# Mutating a nanobody against an HTH asnC-type domain-containing protein

Target, an HTH asnC-type domain-containing protein: MGEMDATDRQLVTLLQQDSRLPNAQLAEKLNISASACWRRVKALEQTGVIKRYAAIVEPKAMGLRFEAMVHVHLTRHDASALASFISAIQSRKEVTECFATTGQADYHLRVLCRDIEAYNAFLESFLFLHPAVNSATTNVILRQIKANAPITG

Starting nanobody, numbered sequentially along the chain: QVQLQESGGGLVQAGGSLRLSCAASGSNPSIAAMGWYRQAPGKQRELVAHSPQYTPPVYADSVKGRFTISRDNAKNTVYLQMNSLKPEDTAVYYCNAKVARSPFPFRSYWGQGTQVTVSS

Predicted starting complex, target first:
Amino acid sequence: MGEMDATDRQLVTLLQQDSRLPNAQLAEKLNISASACWRRVKALEQTGVIKRYAAIVEPKAMGLRFEAMVHVHLTRHDASALASFISAIQSRKEVTECFATTGQADYHLRVLCRDIEAYNAFLESFLFLHPAVNSATTNVILRQIKANAPITG
Amino acid sequence: QVQLQESGGGLVQAGGSLRLSCAASGSNPSIAAMGWYRQAPGKQRELVAHSPQYTPPVYADSVKGRFTISRDNAKNTVYLQMNSLKPEDTAVYYCNAKVARSPFPFRSYWGQGTQVTVSS
């Protein structure tokens, strides 16, 4: 984490704030040549420090007014049952994030839906059906206080 | 606590029919969905049929057209009508209930299972 030089750290910071900055403008802010800036950005992409570029979209502007954190407890699983559950999660577009946390094989999902009726349908078509699921708790997200903060080393 | 009592299993010849039932009892449960799962020896428990509250029943592909799930909500009872039974339907059949607390938390409850054996 501390192995990047100062210029690379500044470059990553700038790109996290606004990745649409032209290369010349990045180079100027970093006091380096345009060609050096370009090479540094390519290296960061090729080494995986920069994973991808994507727009961050406002869910409500897309008509997605229901957002929840869903805490799923599994009853019992072997590797096959767990893989089935994970595969099902990956196929559901309503699930934007999923975490397996320490301690137990509990899963935590961030779910976006149009409304409460769509969320109920999601439950009925997925979590209610999967035999490995013992229980789930829904915490409706009232508002997002902080998200997508720049990653600093 | 919710308790599930299954009945209707047994031995039947291929092509025959069985009707499974499962009654849920306990302190005033709010049942959001009921369903049937099965487990054959050496296999994972799999969905057979599921009767949710808001969407139509769901069936495993292997039983679609042969099995019918229905509910009597006044009795908190779910039924599985199994027609055109095949030897591969042999398994222990488990009743499942999703018991919801307002607004959305739910917990699964399982019955003890009933054996269905289909002979050729």
């Amino acid at each position: 984490m501390g192995e990047m030089d100062a210029t690379d750290r500044q470059l990553v910071t700038l790109l996290q704030q606004d990745s649409r900055l032209p290369n010349a403008q990045l180079a100027e802010k970093l006091n380096i040549s345009a060609s050096a800036c370009w090479r540094r950005v390519k290296a960061l992409e090729q080494t995986g420090v920069i994973k991808r570029y994507a727009a961050i979209v406002e869910p409500k502007a897309m008509g997605l007014r229901f957002e929840a954190m869903v805490h799923v407890h599994l009853t019992r699983h072997d590797a096959s049952a767990l893989a089935s559950f994970i595969s099902a999660i990956q196929s559901r577009k309503e699930v934007t994030e999923c975490f397996a946390t320490t301690g137990q094989a509990d899963y935590h999902l961030r779910v976006l839906c149009r409304d409460i009726e769509a969320y109920n349908a999601f439950l009925e078509s997925f979590l209610f059906l999967h035999p490995a699921v013992n229980s789930a708790t829904t915490n409706v997200i009232l508002r997002q206080i902080k998200a997508n903060a720049p990653i600093t080393g | 606590q919710v308790q599930l009592q299954e009945s209707g299993g047994g031995l039947v010849q291929a092509g025959g029919s069985l009707r499974l039932s499962c009654a849920a009892s306990g302190s005033n449960p709010s049942i959001a969905a009921m369903g049937w799962y099965r487990q054959a020896p050496g296999k994972q428990r799999e969905l057979v049929a599921h009767s949710p509250q808001y969407t139509p029943p769901v069936y495993a592909d292997s039983v679609k057209g042969r099995f019918t799930i229905s509910r009597d909500n006044a009795k908190n009872t779910v039924y599985l009508q199994m027609n055109s039974l095949k030897p591969e339907d042999t398994a222990v059949y488990y009743c499942n209930a999703k018991v919801a607390r307002s607004p959305f938390p739910f917990r699964s409850y399982w019955g003890q299972g009933t054996q269905v054996t289909v002979s050729s």

All structures and binding effects described here were predicted by computation, and none was measured.

## H50Y

The binder bearing H50Y, in CDR2, was predicted to perform like the starting design. His50 had rested against Phe128 and Leu129 in a target helix. Tyrosine kept those contacts and added a hydrogen bond to the Phe128 backbone, while the binder's Gln44 stopped packing against target Ser80. The extra bond brought no net benefit, and the starting sequence remained the working design.

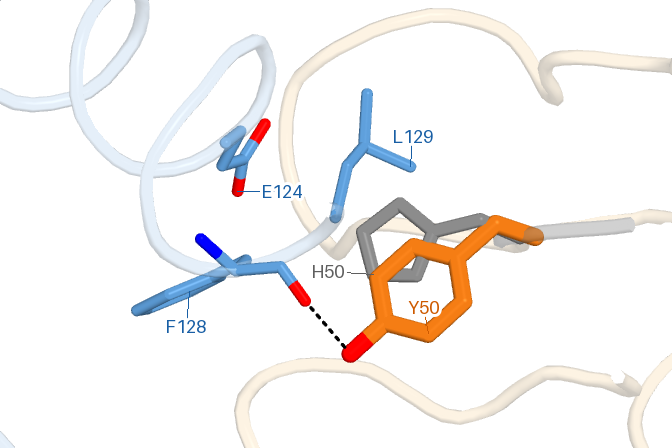
H50Y beside target Glu124, Phe128 and Leu129, with the old side chain gray, the new one orange and the target's residues blue. Each close-up shows one of several predicted models, with close polar atoms joined by dashes; only those that persist from model to model count as bonds in the text.

## K98I

Carrying K98I, in CDR3, the binder was predicted to interact with the target more strongly than the working design did. Lys98 had lain against target Phe128 and hydrogen-bonded to its backbone. Isoleucine kept only the packing. Elsewhere, the binder's Leu47 lost contact with Leu129, His50 with Phe128, and Ser108 lost its hydrogen bond to the Val133 backbone.

These losses do not explain the gain, although a compact, uncharged side chain may have suited the aromatic ring better than a flexible, charged one. K98I entered the working design.

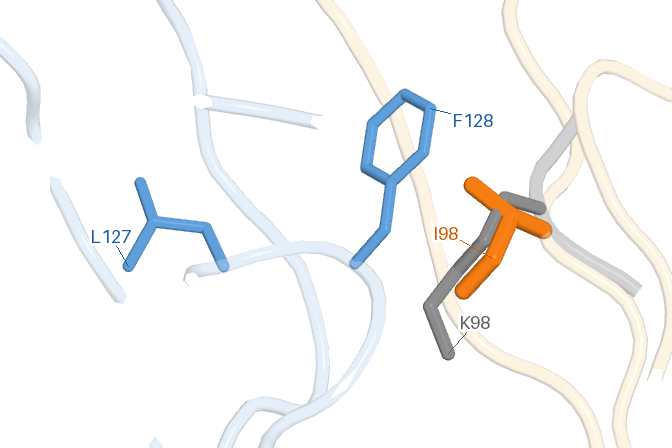
K98I beside target Leu127 and Phe128.

## Q53I, F106Y and R107G

In the computational screen, Q53I in CDR2 with F106Y and R107G in CDR3 was predicted to weaken binding greatly. Gln53 had only grazed target Glu124, and Arg107 had leaned on Ser135. Phe106 had nestled among Leu127, Phe128, Val133, Ser135 and Ala136, sharing a backbone hydrogen bond with Ala136.

The mutant could not be placed reliably on the target. A hydroxyl in that largely nonpolar site or a glycine loosening the loop might have been costly, but no single mutation could be blamed. All three were discarded.

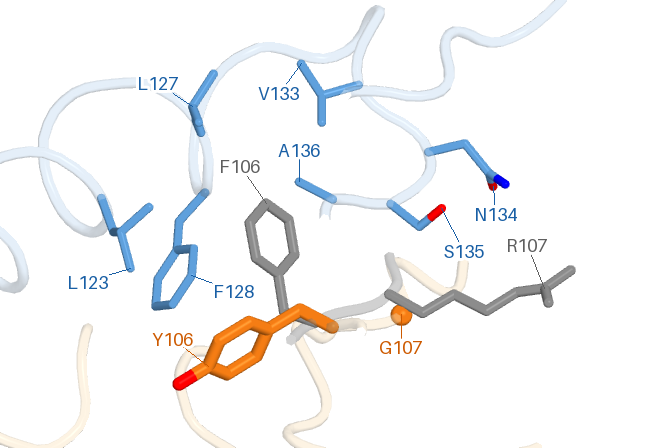
F106Y and R107G laid onto the earlier design's pose, with target residues including Leu127, Phe128, Val133, Ser135 and Ala136.

## I98H

The binder bearing I98H was predicted to fall far short of the working design. Ile98 had packed against target Phe128, whereas histidine left the binding arrangement uncertain. Its rigid, polar ring may have fitted this space poorly. Polarity alone was an unlikely cause, since lysine had been accommodated here. Ile98 stayed.

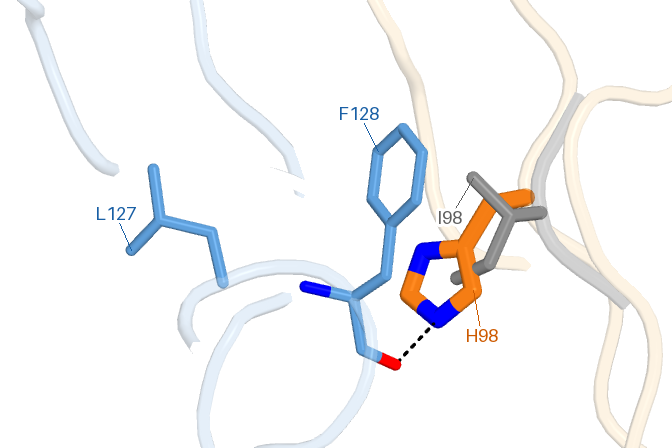
I98H beside target Leu127 and Phe128.

## I98L

With I98L, the modelled interaction was far weaker than that of the working design. No dependable complex emerged to show whether leucine could take over the contact with target Phe128. Leucine is about as large and hydrophobic as isoleucine, but branches one carbon farther from the backbone. Shape therefore seemed to matter at position 98, with both the unbranched lysine and the β-branched isoleucine fitting better. Ile98 was again retained.

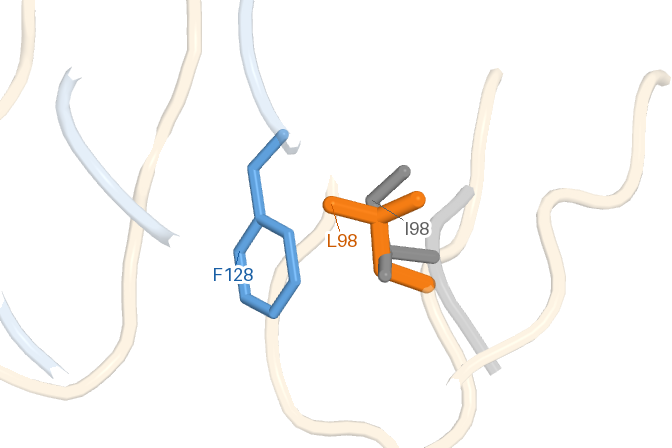
I98L beside target Phe128.

## H50M, T55Q and R107V

H50M and T55Q in CDR2, together with R107V in CDR3, were predicted to weaken binding sharply. Beforehand, His50 had touched target Leu129, Thr55 had hydrogen-bonded to Glu124, and Arg107 had contacted Ser135. The mutant had no trustworthy bound structure, so the fate of each contact was unknown. Both mutants that replaced Arg107 had now fared badly, but each carried other mutations too. The working design was unchanged.

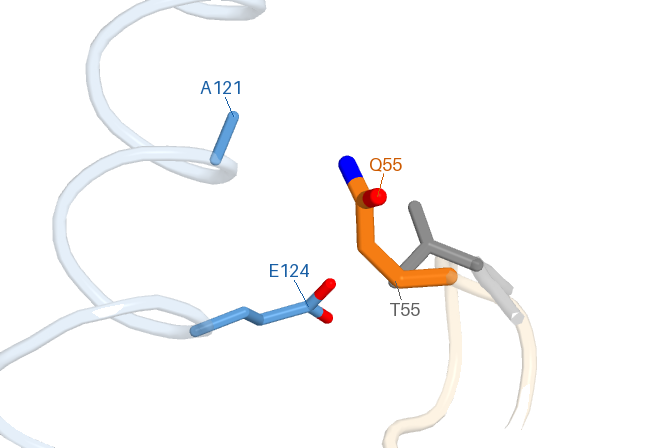
T55Q beside target Ala121 and Glu124.

## F106R

The binder bearing F106R was predicted to perform much worse than the working design. Phe106 had filled the site between Leu127 and Phe128 on the target helix and Val133, Ser135 and Ala136 in the adjoining loop and strand. With arginine, no convincing placement was found. Burying a charge among mostly nonpolar groups is expensive, and this single mutation suggested that the phenyl ring was an important anchor. Phe106 was kept.

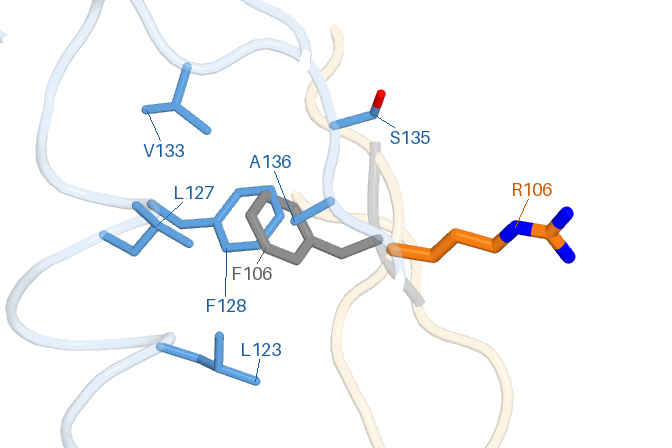
F106R among target Leu123, Leu127, Phe128, Val133, Ser135 and Ala136.

## Y54D

Carrying Y54D, in CDR2, the binder formed a much weaker predicted interaction than the working design. Tyr54 had made only marginal contact with target Glu124. Aspartate brought a negative charge near that glutamate, and repulsion was a plausible cause of the loss. Even a lightly engaged position could evidently be sensitive to charge. The mutation was dropped.

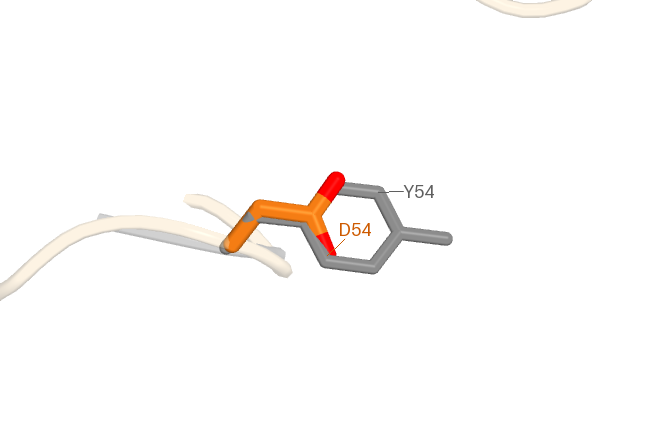
Y54D, with no target residue close enough to be drawn.

## T55S

In the computational screen, T55S was predicted to leave binding about the same. Thr55 had hydrogen-bonded to target Glu124. Serine, which retains the hydroxyl, preserved that bond and also reached Glu124 through its backbone. The methyl group of threonine apparently contributed little, and the working design kept Thr55.

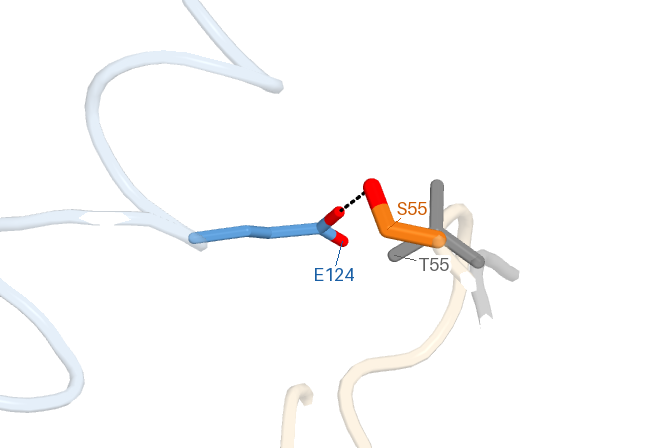
T55S beside target Glu124.

## P105T

The binder bearing P105T, in CDR3, was predicted to outperform the working design by a wide margin. Pro105 had merely brushed Ala136 and Thr137 on the target strand. Threonine hydrogen-bonded to Thr137, and the neighboring binder residue Phe104 gained a backbone-to-backbone hydrogen bond with Thr138 while giving up its packing against Ile116 and Tyr119.

Proline restricts the backbone and lacks an amide hydrogen, whereas threonine readily adopts an extended conformation and offers a hydroxyl. The exchange probably let CDR3 pair more fully with the strand. P105T was carried forward.

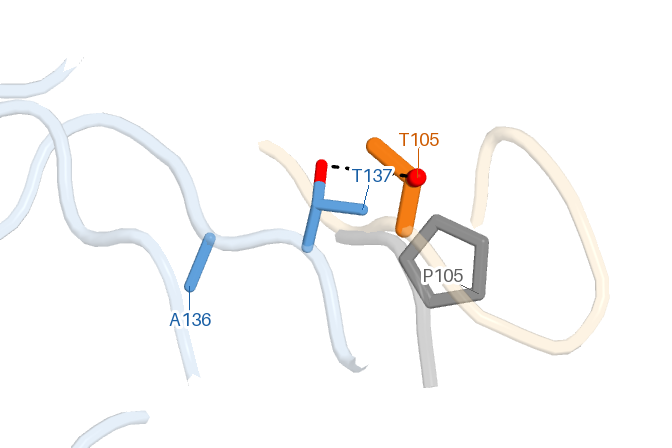
P105T beside target Ala136 and Thr137.

## T55I, A100W and F104D

Carrying T55I in CDR2 with A100W and F104D in CDR3, the binder was predicted to engage the target more strongly than the working design did. Ile55 gave up threonine's side-chain hydrogen bond to target Glu124, kept the backbone one, and packed against Ala121, Glu124 and Ser125. Ala100 had made no consistent contact, but the much larger tryptophan reached Leu123 and Phe128. Asp104 preserved phenylalanine's backbone pairing with Thr138 and also touched Thr137.

Broader nonpolar coverage of the helix could account for the gain, although the individual contributions were not separated. All three mutations joined the working design.

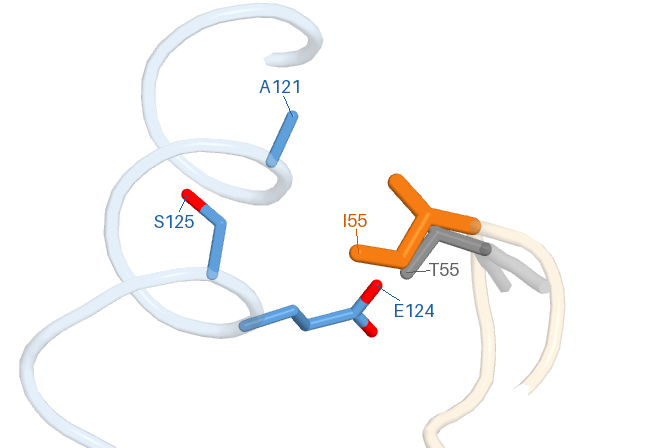
T55I beside target Ala121, Glu124 and Ser125.

## A32G, A33R and I55D

A32G and A33R in CDR1, combined with I55D in CDR2, were predicted to weaken binding severely. Both alanines had rested on target Phe128. Gly32 no longer held that contact, while Arg33 lay against Phe128 and Leu129. Asp55 replaced isoleucine's packing and backbone hydrogen bond with a negative charge close to Glu124.

The disruption spread along CDR2: Pro52 lost its packing on Glu124, Gln53 its backbone hydrogen bond to that residue, and Tyr54 its contact with Asn120. Repulsion was a likely contributor, as with Y54D, but the CDR1 mutations could also have played a part. None was kept.

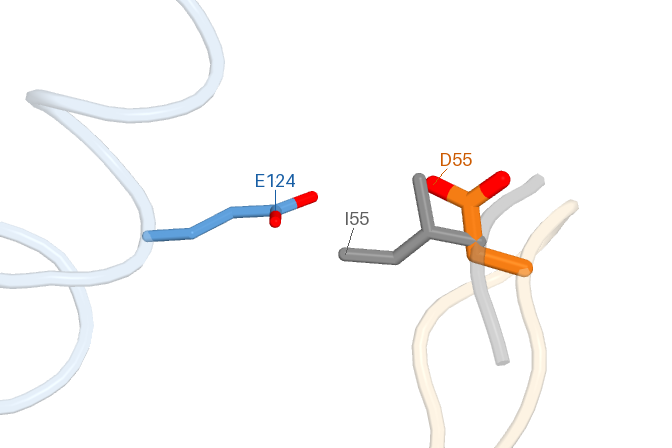
I55D beside target Glu124, with the old binder laid onto the new pose.

## S108T

The binder bearing S108T, in CDR3, was predicted to match the working design. Ser108 had packed against target Asn134 and paired with it backbone to backbone. Threonine did the same and added hydrogen bonds to the backbones of Val133 and Asn134. These brought no clear advantage, perhaps because they replaced bonds to water. Ser108 remained.

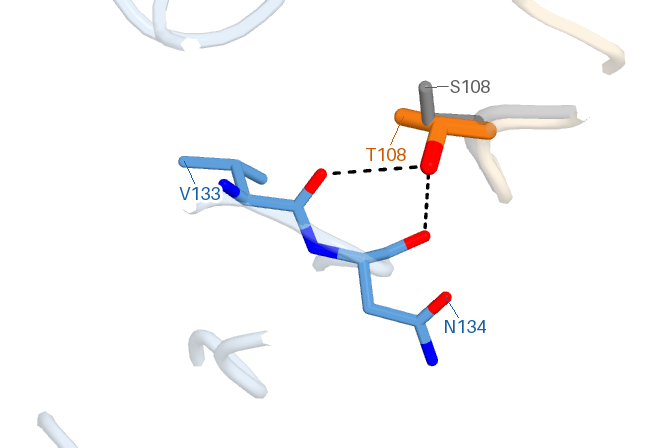
S108T beside target Val133 and Asn134.

## A32G

With A32G alone, the modelled interaction was comparable to that of the working design. Removing the methyl group reduced the packing on target Phe128 to a slight touch of Phe128 and Glu124. That contact thus appeared dispensable, which pointed to A33R, I55D or the combination as the source of the earlier loss. The working design kept Ala32.

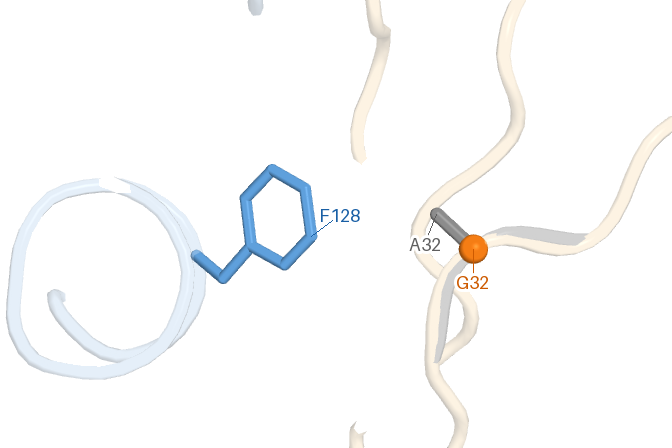
A32G beside target Phe128.

## N96K

In the computational screen, N96K, at the base of CDR3, was predicted to have little effect on binding. Asn96 had scarcely reached target Phe128. The longer lysine hydrogen-bonded to the backbones of Phe128, Leu129 and His130. The binder's Leu47 also regained contact with Leu129, while His50 packed on Phe128 and bonded to the Glu124 backbone. The contacts did not explain the lack of improvement, though removing water from a charged amine has a cost. N96K was not adopted.

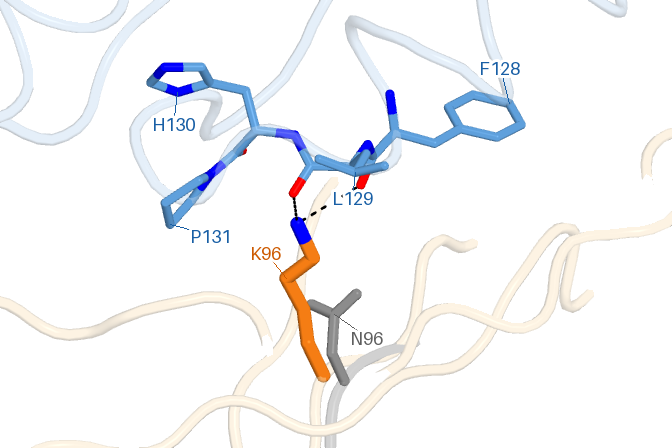
N96K beside target Phe128, Leu129, His130 and Pro131.

## The final design

The best design overall carried T55I, K98I, A100W, F104D and P105T. It had a confidently modelled interface and was predicted to bind far better than the starting nanobody.

Final sequence: QVQLQESGGGLVQAGGSLRLSCAASGSNPSIAAMGWYRQAPGKQRELVAHSPQYIPPVYADSVKGRFTISRDNAKNTVYLQMNSLKPEDTAVYYCNAIVWRSPDTFRSYWGQGTQVTVSS

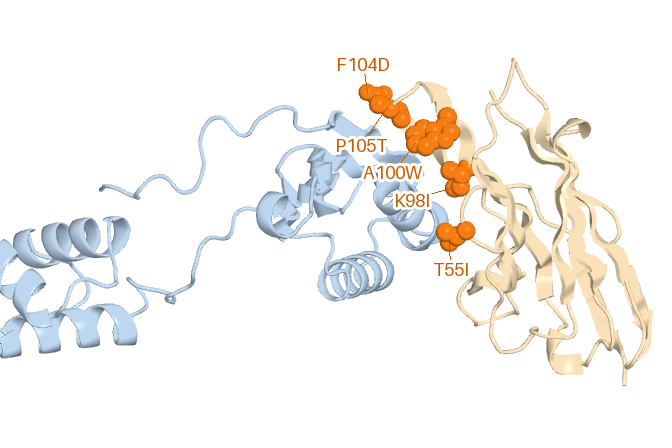
The whole final complex, with the target pale blue, the binder pale orange and the side chains that differ from the start as orange spheres.

## What this target wants from a binder

The predictions favored well-fitted nonpolar side chains against the target helix around Leu123, Leu127, Phe128 and Leu129. On the binder, that meant phenylalanine at 106 and specifically isoleucine at 98. Tryptophan at 100 and isoleucine at 55 extended the coverage, although they were favored only as a group with Asp104.

Along the target strand from Asn134 to Thr138, the predictions favored backbone pairing through binder positions 104, 106 and 108. Threonine at 105 gave the largest predicted gain from a single mutation. Position 104 accepted aspartate in place of an aromatic ring, and 108 accepted serine or threonine. Near target Glu124, the models favored uncharged residues at 54 and 55, with the CDR2 backbone supplying hydrogen bonds.

The predictions argued against acidic residues near Glu124, arginine at 106, histidine or leucine at 98, and proline at 105. Replacing Arg107 remained a possible risk that was never tested alone. Extra hydrogen bonds from positions 50, 55, 96 and 108 left predicted binding about the same, so an added bond was not in itself a sign of a better design.